Interviewer: The target is a hemerythrin-like domain-containing protein from Candidatus Pelagibacteraceae.

Its sequence is: MTTILEFMSVDHDRLDNKIRMYSIEKLVDIEQAESIFLSFKDELERHIIWEEDILFPVFEKKTGIKDGGPTSVMRMEHNQIKNHLQEIKRKLHTKKIQGPCKEEVALFKVLESHNQKEENILYPGIDNLTNEQEKEQMIKQMSLNK

The starting minibinder, 68 residues long, is: MRRRRLNREIAEFLRSFVDAAFPKNPEAREEFLEMIKEFLESGDESESSFSEFFAKFLSLFLRVQSEQ

The predicted pose of the binder on its target:
């Protein structure tokens, strides 16, 4: 009934809205912007855990593709994303951000491409490789790992 | 255009499927790359056109993979 693409795309939209709110609030109230960013970081990292612990292993098992394949690329991009998130957090905490920083620009660029690869390729691929019962199990597992 | 840049990045990502699955089968790799090229050159940027393309791509990919 609910597909992996549908479930995960809702979460992408929610996270996109949150980072947009951060960008707006940064211009007005830096302390509130920091609070929004920390929430975004925590929620995005949980979203990444769903992918690495639940979704990617299913893809890897069904296809036999792991090292050097598409999930390996996504894991590398997840590390880049986590590094950018950590540096932005540090700069917000020390009040060293007075305008757009390089890490924010890099984060937004990598996230856009990353999320499009997931929505166009990986999530539909996982949906095509799994039946309804398997999808329900994955969604249940992700919902329990909040 | 933003959509065309994203389509190129998606095409590069699809190459990672092909390279990982068929490292010793250049004929298969060329066939998949031609599929990707044909899609990019079609000019149809609709989501339904991409979905049809990817369904064909994945179906053939899994068949070729099962034959190795």

Which part of the target concerns us?

Designer: A mostly helical surface spanning target residues Phe59 to Met74 and Ser113 to Leu129, with a loop from Gly64 to Gly69. All structures and outcomes here come from computed models of the complex, not from measurements.

Interviewer: What does A21F do to the binder?

Designer: The starting design has no reliable placement on the target, so its Ala21, in helix 1, has no assignable contacts. The mutant scores below the start. Its placement is also uncertain, leaving no structural explanation.

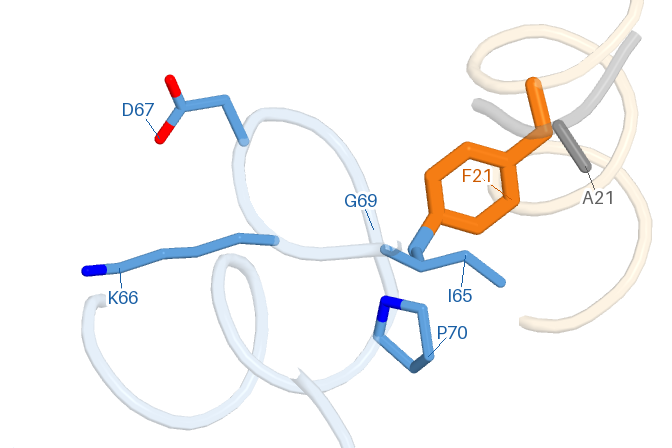
A21F near target Ile65 and Pro70, with the old side chain gray, the new one orange and target residues blue. Each close-up shows one of several predicted models, with close polar atoms joined by dashes; the text counts only contacts that most of the models share.

Interviewer: And F17Y/F61M?

Designer: Binder Phe17 is in helix 1 and Phe61 in helix 3, neither with known partners. The modelled interface deteriorates. With no dependable pose, I cannot separate the added hydroxyl from the lost ring.

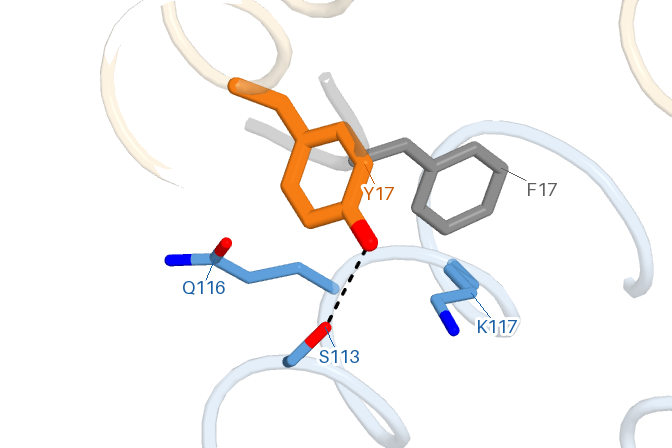
F17Y near target Ser113, Gln116 and Lys117, with the old binder laid onto the new pose.

Interviewer: What about adding a charge with A20D?

Designer: The contacts of binder Ala20, in helix 1, are likewise unknown. Aspartate scores below alanine, and the binder's position stays unresolved.

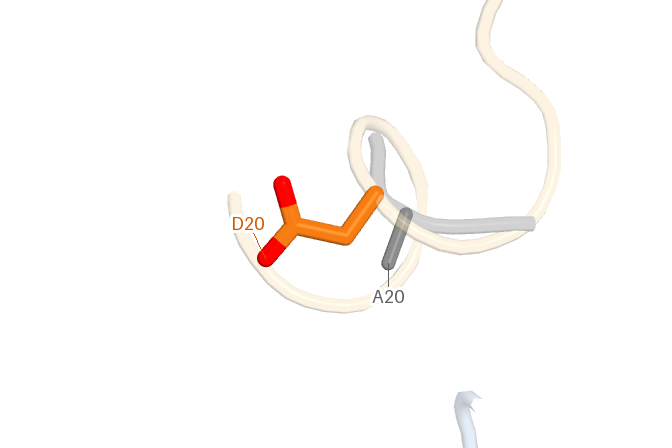
A20D, with the old binder laid onto the new pose and no target residue close enough to draw.

Interviewer: How does F13G/F54I fare?

Designer: It removes binder rings from helices 1 and 3, whose partners are undefined so far. The mutant scores below the start, with no trustworthy pose to show why.

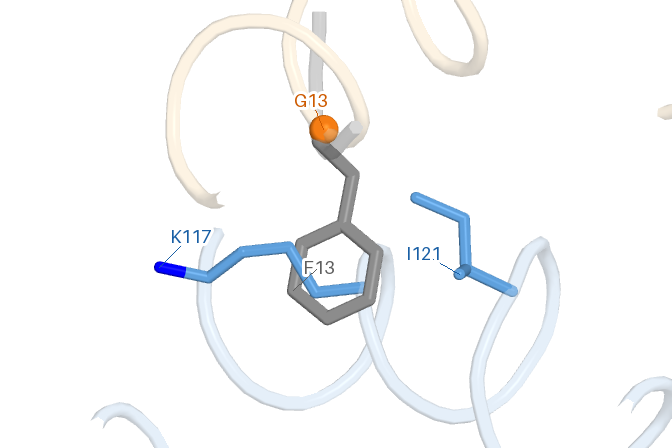
F13G near target Lys117 and Ile121, with the old binder superposed on the new pose.

Interviewer: And A20V/F61Y?

Designer: Binder Ala20 gains bulk and Phe61 a hydroxyl; neither has established contacts. This probably scores below the start, and the docking remains uncertain.

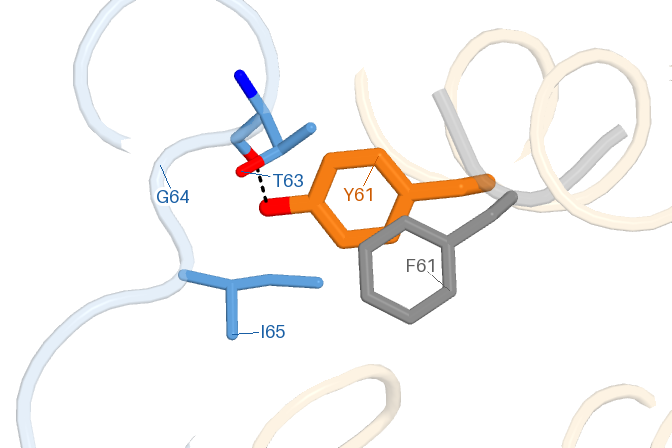
F61Y near target Thr63, Gly64 and Ile65, with the old binder superposed on the new pose.

Interviewer: F17V/A21F moves a ring along helix 1. What happens?

Designer: Again I cannot say what the original residues touch. The modelled interface deteriorates and no clear pose emerges, so the start remains the running best.

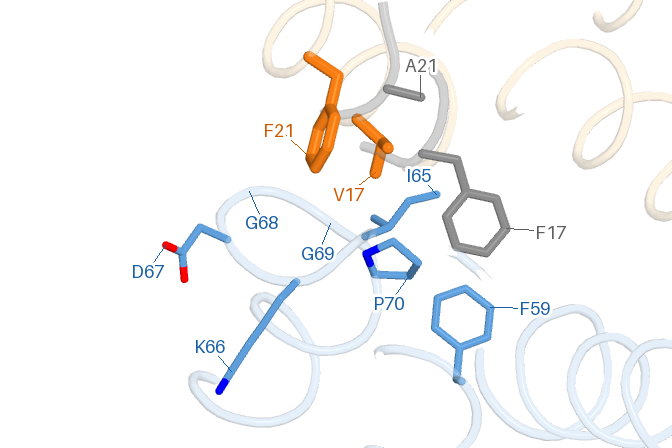
F17V/A21F near target Phe59, Ile65 and Pro70.

Interviewer: What about Q65R?

Designer: Binder Gln65 lies near the end of helix 3, without defined partners. The mutant scores far above the start and becomes the running best. Arg65 hydrogen-bonds to the backbone of target Thr63 and Gly64 and rests against Ile65. Its long side chain and multiple donors plausibly reach carbonyls exposed where a target helix ends, anchoring the binder.

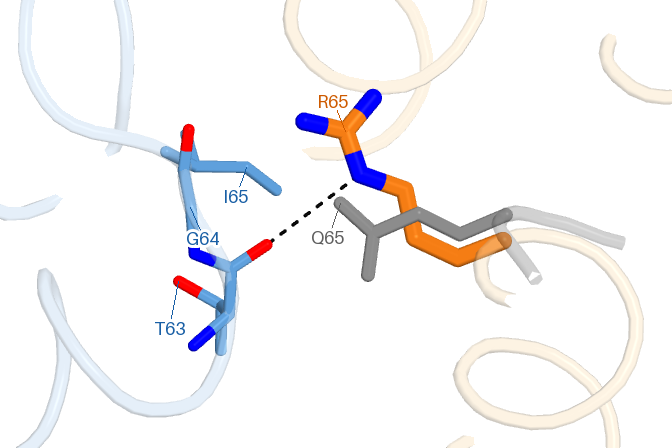
Q65R beside target Thr63, Gly64 and Ile65.

Interviewer: What does R5W/F54W do on that background?

Designer: Binder Arg5, in helix 1, grazes target Gln116 and Asn120, while binder Phe54 lies against Ile121, Pro124 and Gly125. The modelled interface improves, and both mutations are kept. Trp5 leans on target Asn120 and forms a backbone hydrogen bond with it. Trp54 keeps the old packing and bonds to the backbone of target Ile121, using a ring NH that phenylalanine lacks. Either could explain the gain, which comes despite binder Ile10 losing Asn120 and Arg65 losing its Thr63 bond.

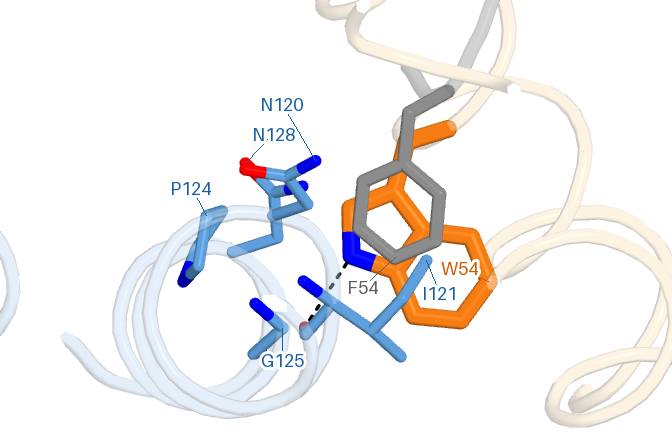
F54W beside target Ile121, Pro124 and Gly125.

Interviewer: And D44N/W54F?

Designer: Binder Asp44, in a loop, has no lasting target contact; Trp54 has that bond to Ile121. The mutant scores far below the running best. Phe54 retains the packing without the bond, and binder Arg65 trades its Gly64 bond for Thr63. Losing the indole seems the likelier cause, although D44N is not ruled out.

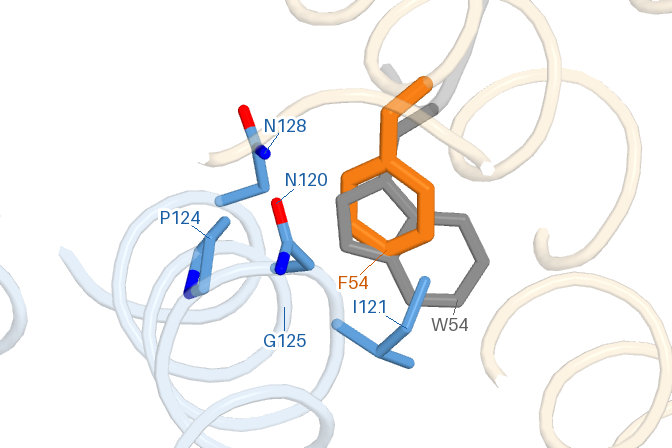
W54F beside target Ile121, Pro124 and Gly125.

Interviewer: What comes of F50Y/S66A?

Designer: In binder helix 3, Phe50 sits against target Asn120, and Ser66 makes no consistent contact. The modelled interface deteriorates sharply, and the binder can no longer be placed reliably. The hydroxyl may be hard to accommodate, but neither mutation is isolated.

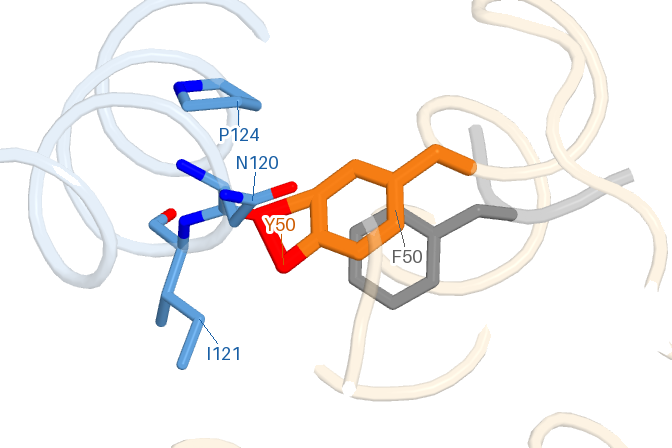
F50Y near target Asn120, Ile121 and Pro124.

Interviewer: And S16V/F61A?

Designer: Binder Ser16, in helix 1, only brushes target Gly68, and Phe61 skims Thr63 and Ile65. This scores above the running best, and both mutations carry forward. Val16 nestles against target Gly69, Pro70 and Val73, while Ala61 has no stable contact. Binder Leu58 gains target Leu129, Leu62 gains Thr63, and Arg65 recovers its Thr63 bond. Trp5's hydrogen bond goes, as do Trp54's contact with Pro124 and Arg65's with Ile65. Valine may suit the nonpolar patch, or the smaller alanine may let helix 3 settle.

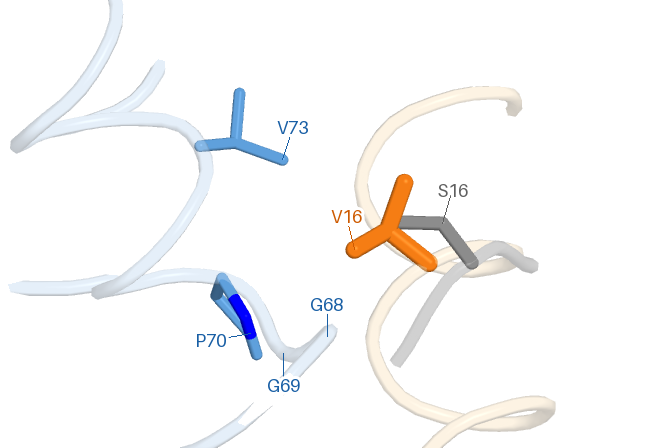
S16V beside target Gly68, Gly69, Pro70 and Val73.

Interviewer: What does F13I do?

Designer: Binder Phe13 now sits among target Pro70, Val73, Met74, Lys117, Ile121 and Leu122. Isoleucine scores far below it, and the pose becomes uncertain. A shorter, branched side chain presumably cannot fill this pocket between helices as the ring does.

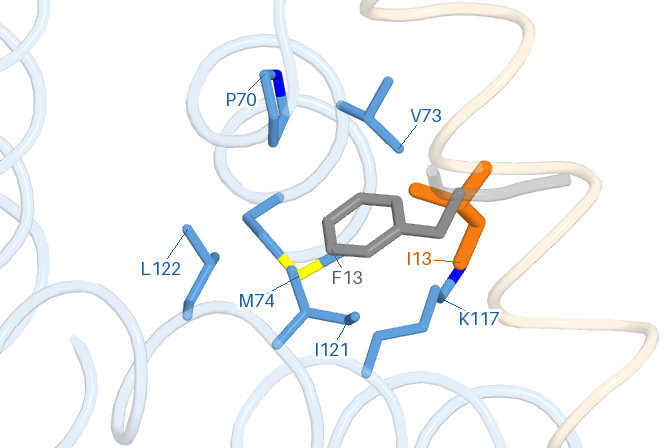
F13I among target Pro70, Met74 and Ile121, with the mutant laid onto the earlier pose.

Interviewer: And F50Y/W54F together?

Designer: Binder Phe50 touches target Asn120 and Ile121; Trp54 bonds to Ile121 and covers Gly125. The modelled interface deteriorates. Tyr50 keeps only Asn120, Phe54 lacks the hydrogen bond, and Arg65 loses its Thr63 bond. Some packing appears elsewhere, but binder Glu47 nears the like-charged target Glu119. Both mutations remain suspects, since neither is tested alone.

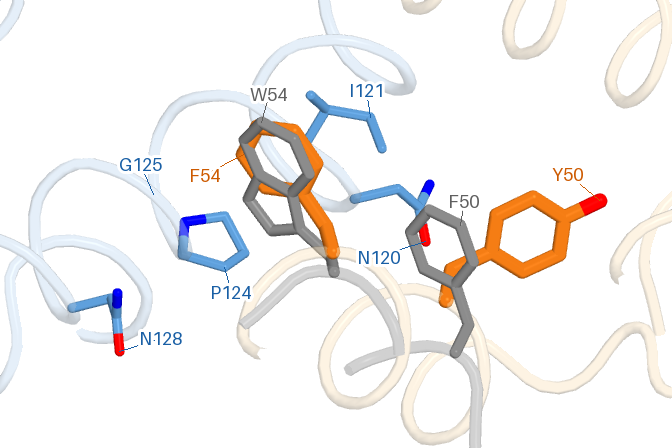
F50Y/W54F near target Asn120, Ile121 and Gly125.

Interviewer: How about A55I?

Designer: Binder Ala55, in helix 3, just reaches target Asn128. The mutant scores far below the running best. Ile55 presses on Asn128, but the pose shifts: binder Trp5 gains contacts, while Glu9 loses its hydrogen bond to target Ser113, Ile10 loses Lys117 and Phe13 loses Val73. The extra bulk probably levers the binder out of position.

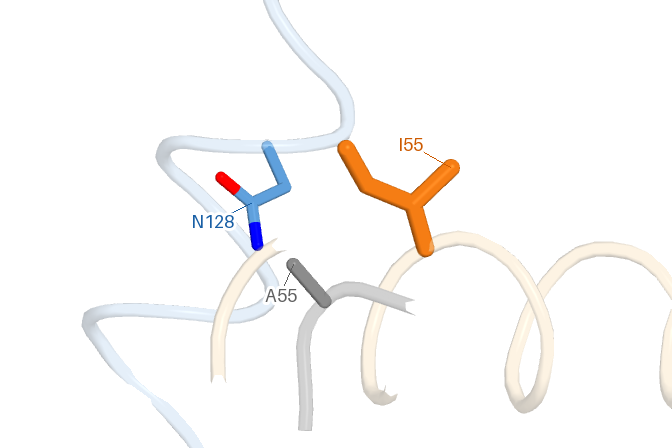
A55I beside target Asn128.

Interviewer: And F17T?

Designer: Binder Phe17 lies against target Phe59, Ile65 and Pro70. The modelled interface deteriorates greatly. Thr17 reaches only Pro70, and binder Val16 loses Val73, although Ala21 picks up Ile65. Threonine seems too small and polar to cover this patch.

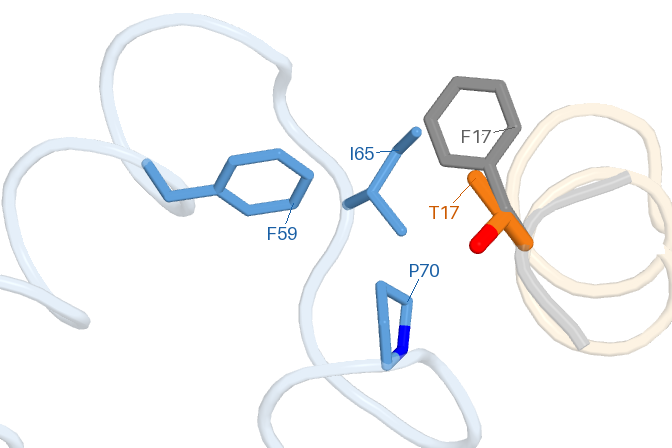
F17T near target Phe59, Ile65 and Pro70.

Interviewer: What happens with I10N?

Designer: Binder Ile10, in helix 1, contacts target Lys117, Asn120 and Ile121. The mutant scores about level with the running best and is not kept. Asn10 gives up Lys117 but retains the others and hydrogen-bonds to Asn120, while binder Arg65 regains Ile65. These gains may offset the lost packing.

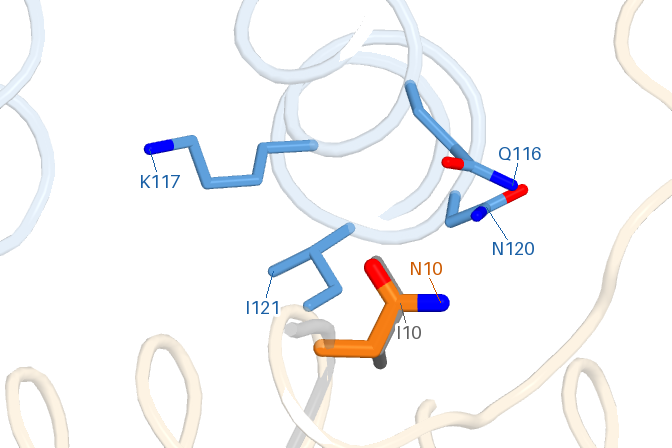
I10N beside target Lys117, Asn120 and Ile121.

Interviewer: And L14M/S46T?

Designer: Binder Leu14, in helix 1, touches target Ile121; Ser46, in a binder loop, has no persistent partner. The pair scores far below the running best. Met14 still meets Ile121, but the binder moves. Its Arg2 and Trp5 gain contacts, while Glu9 loses target Ser113, Ile10 loses Lys117 and Phe13 loses Leu122. Methionine's different shape could displace helix 1, though the loop mutation may contribute.

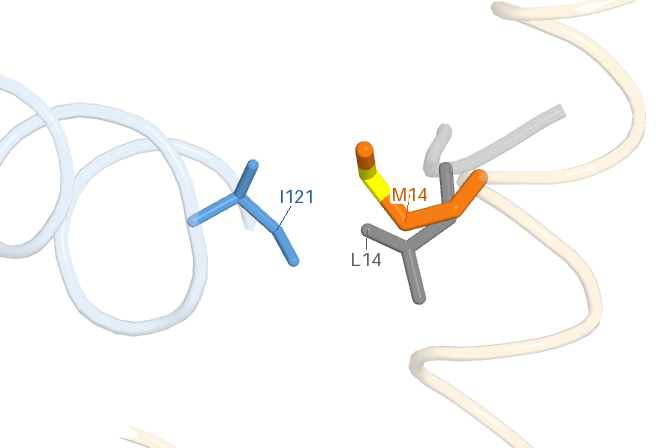
L14M beside target Ile121.

Interviewer: Which design is best overall?

Designer: The one carrying R5W/S16V/F54W/F61A/Q65R. It scores far above the start and has a confidently predicted interface.

Its sequence is: MRRRWLNREIAEFLRVFVDAAFPKNPEAREEFLEMIKEFLESGDESESSFSEFWAKFLSLALRVRSEQ

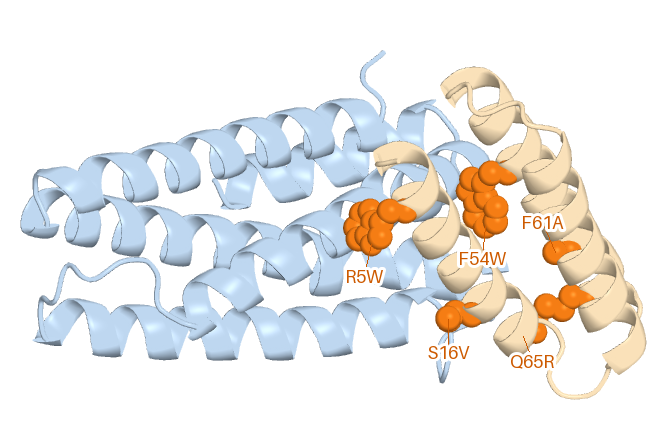
The final complex, with the target pale blue, the binder pale orange and side chains that differ from the start as orange spheres.

Interviewer: So what does this target want from a binder?

Designer: The predictions favor nonpolar packing from helices 1 and 3, supported by hydrogen bonds to the target's backbone. On binder helix 1, that means an aromatic Phe13 in the pocket between target Met74 and Ile121, and Phe17 over Phe59, Ile65 and Pro70. Aliphatic Leu14 and Val16 flank them, and Glu9 bonds to target Ser113. Position 10 accepts isoleucine or asparagine.

On helix 3, the clearest gain is Arg65, donating to the backbone of target Thr63 and Gly64. The favored design also has Trp54 bonding to target Ile121, Phe50 beside it, and Leu58 and Leu62 extending the packing.

The predictions argue against shrinking the rings at binder positions 13 and 17 or adding bulk at 55. Less certainly, because they come with other mutations, they disfavor Tyr50, Phe54 and Met14. A new contact is not expected to help binding if it pulls helix 1 away from its partners.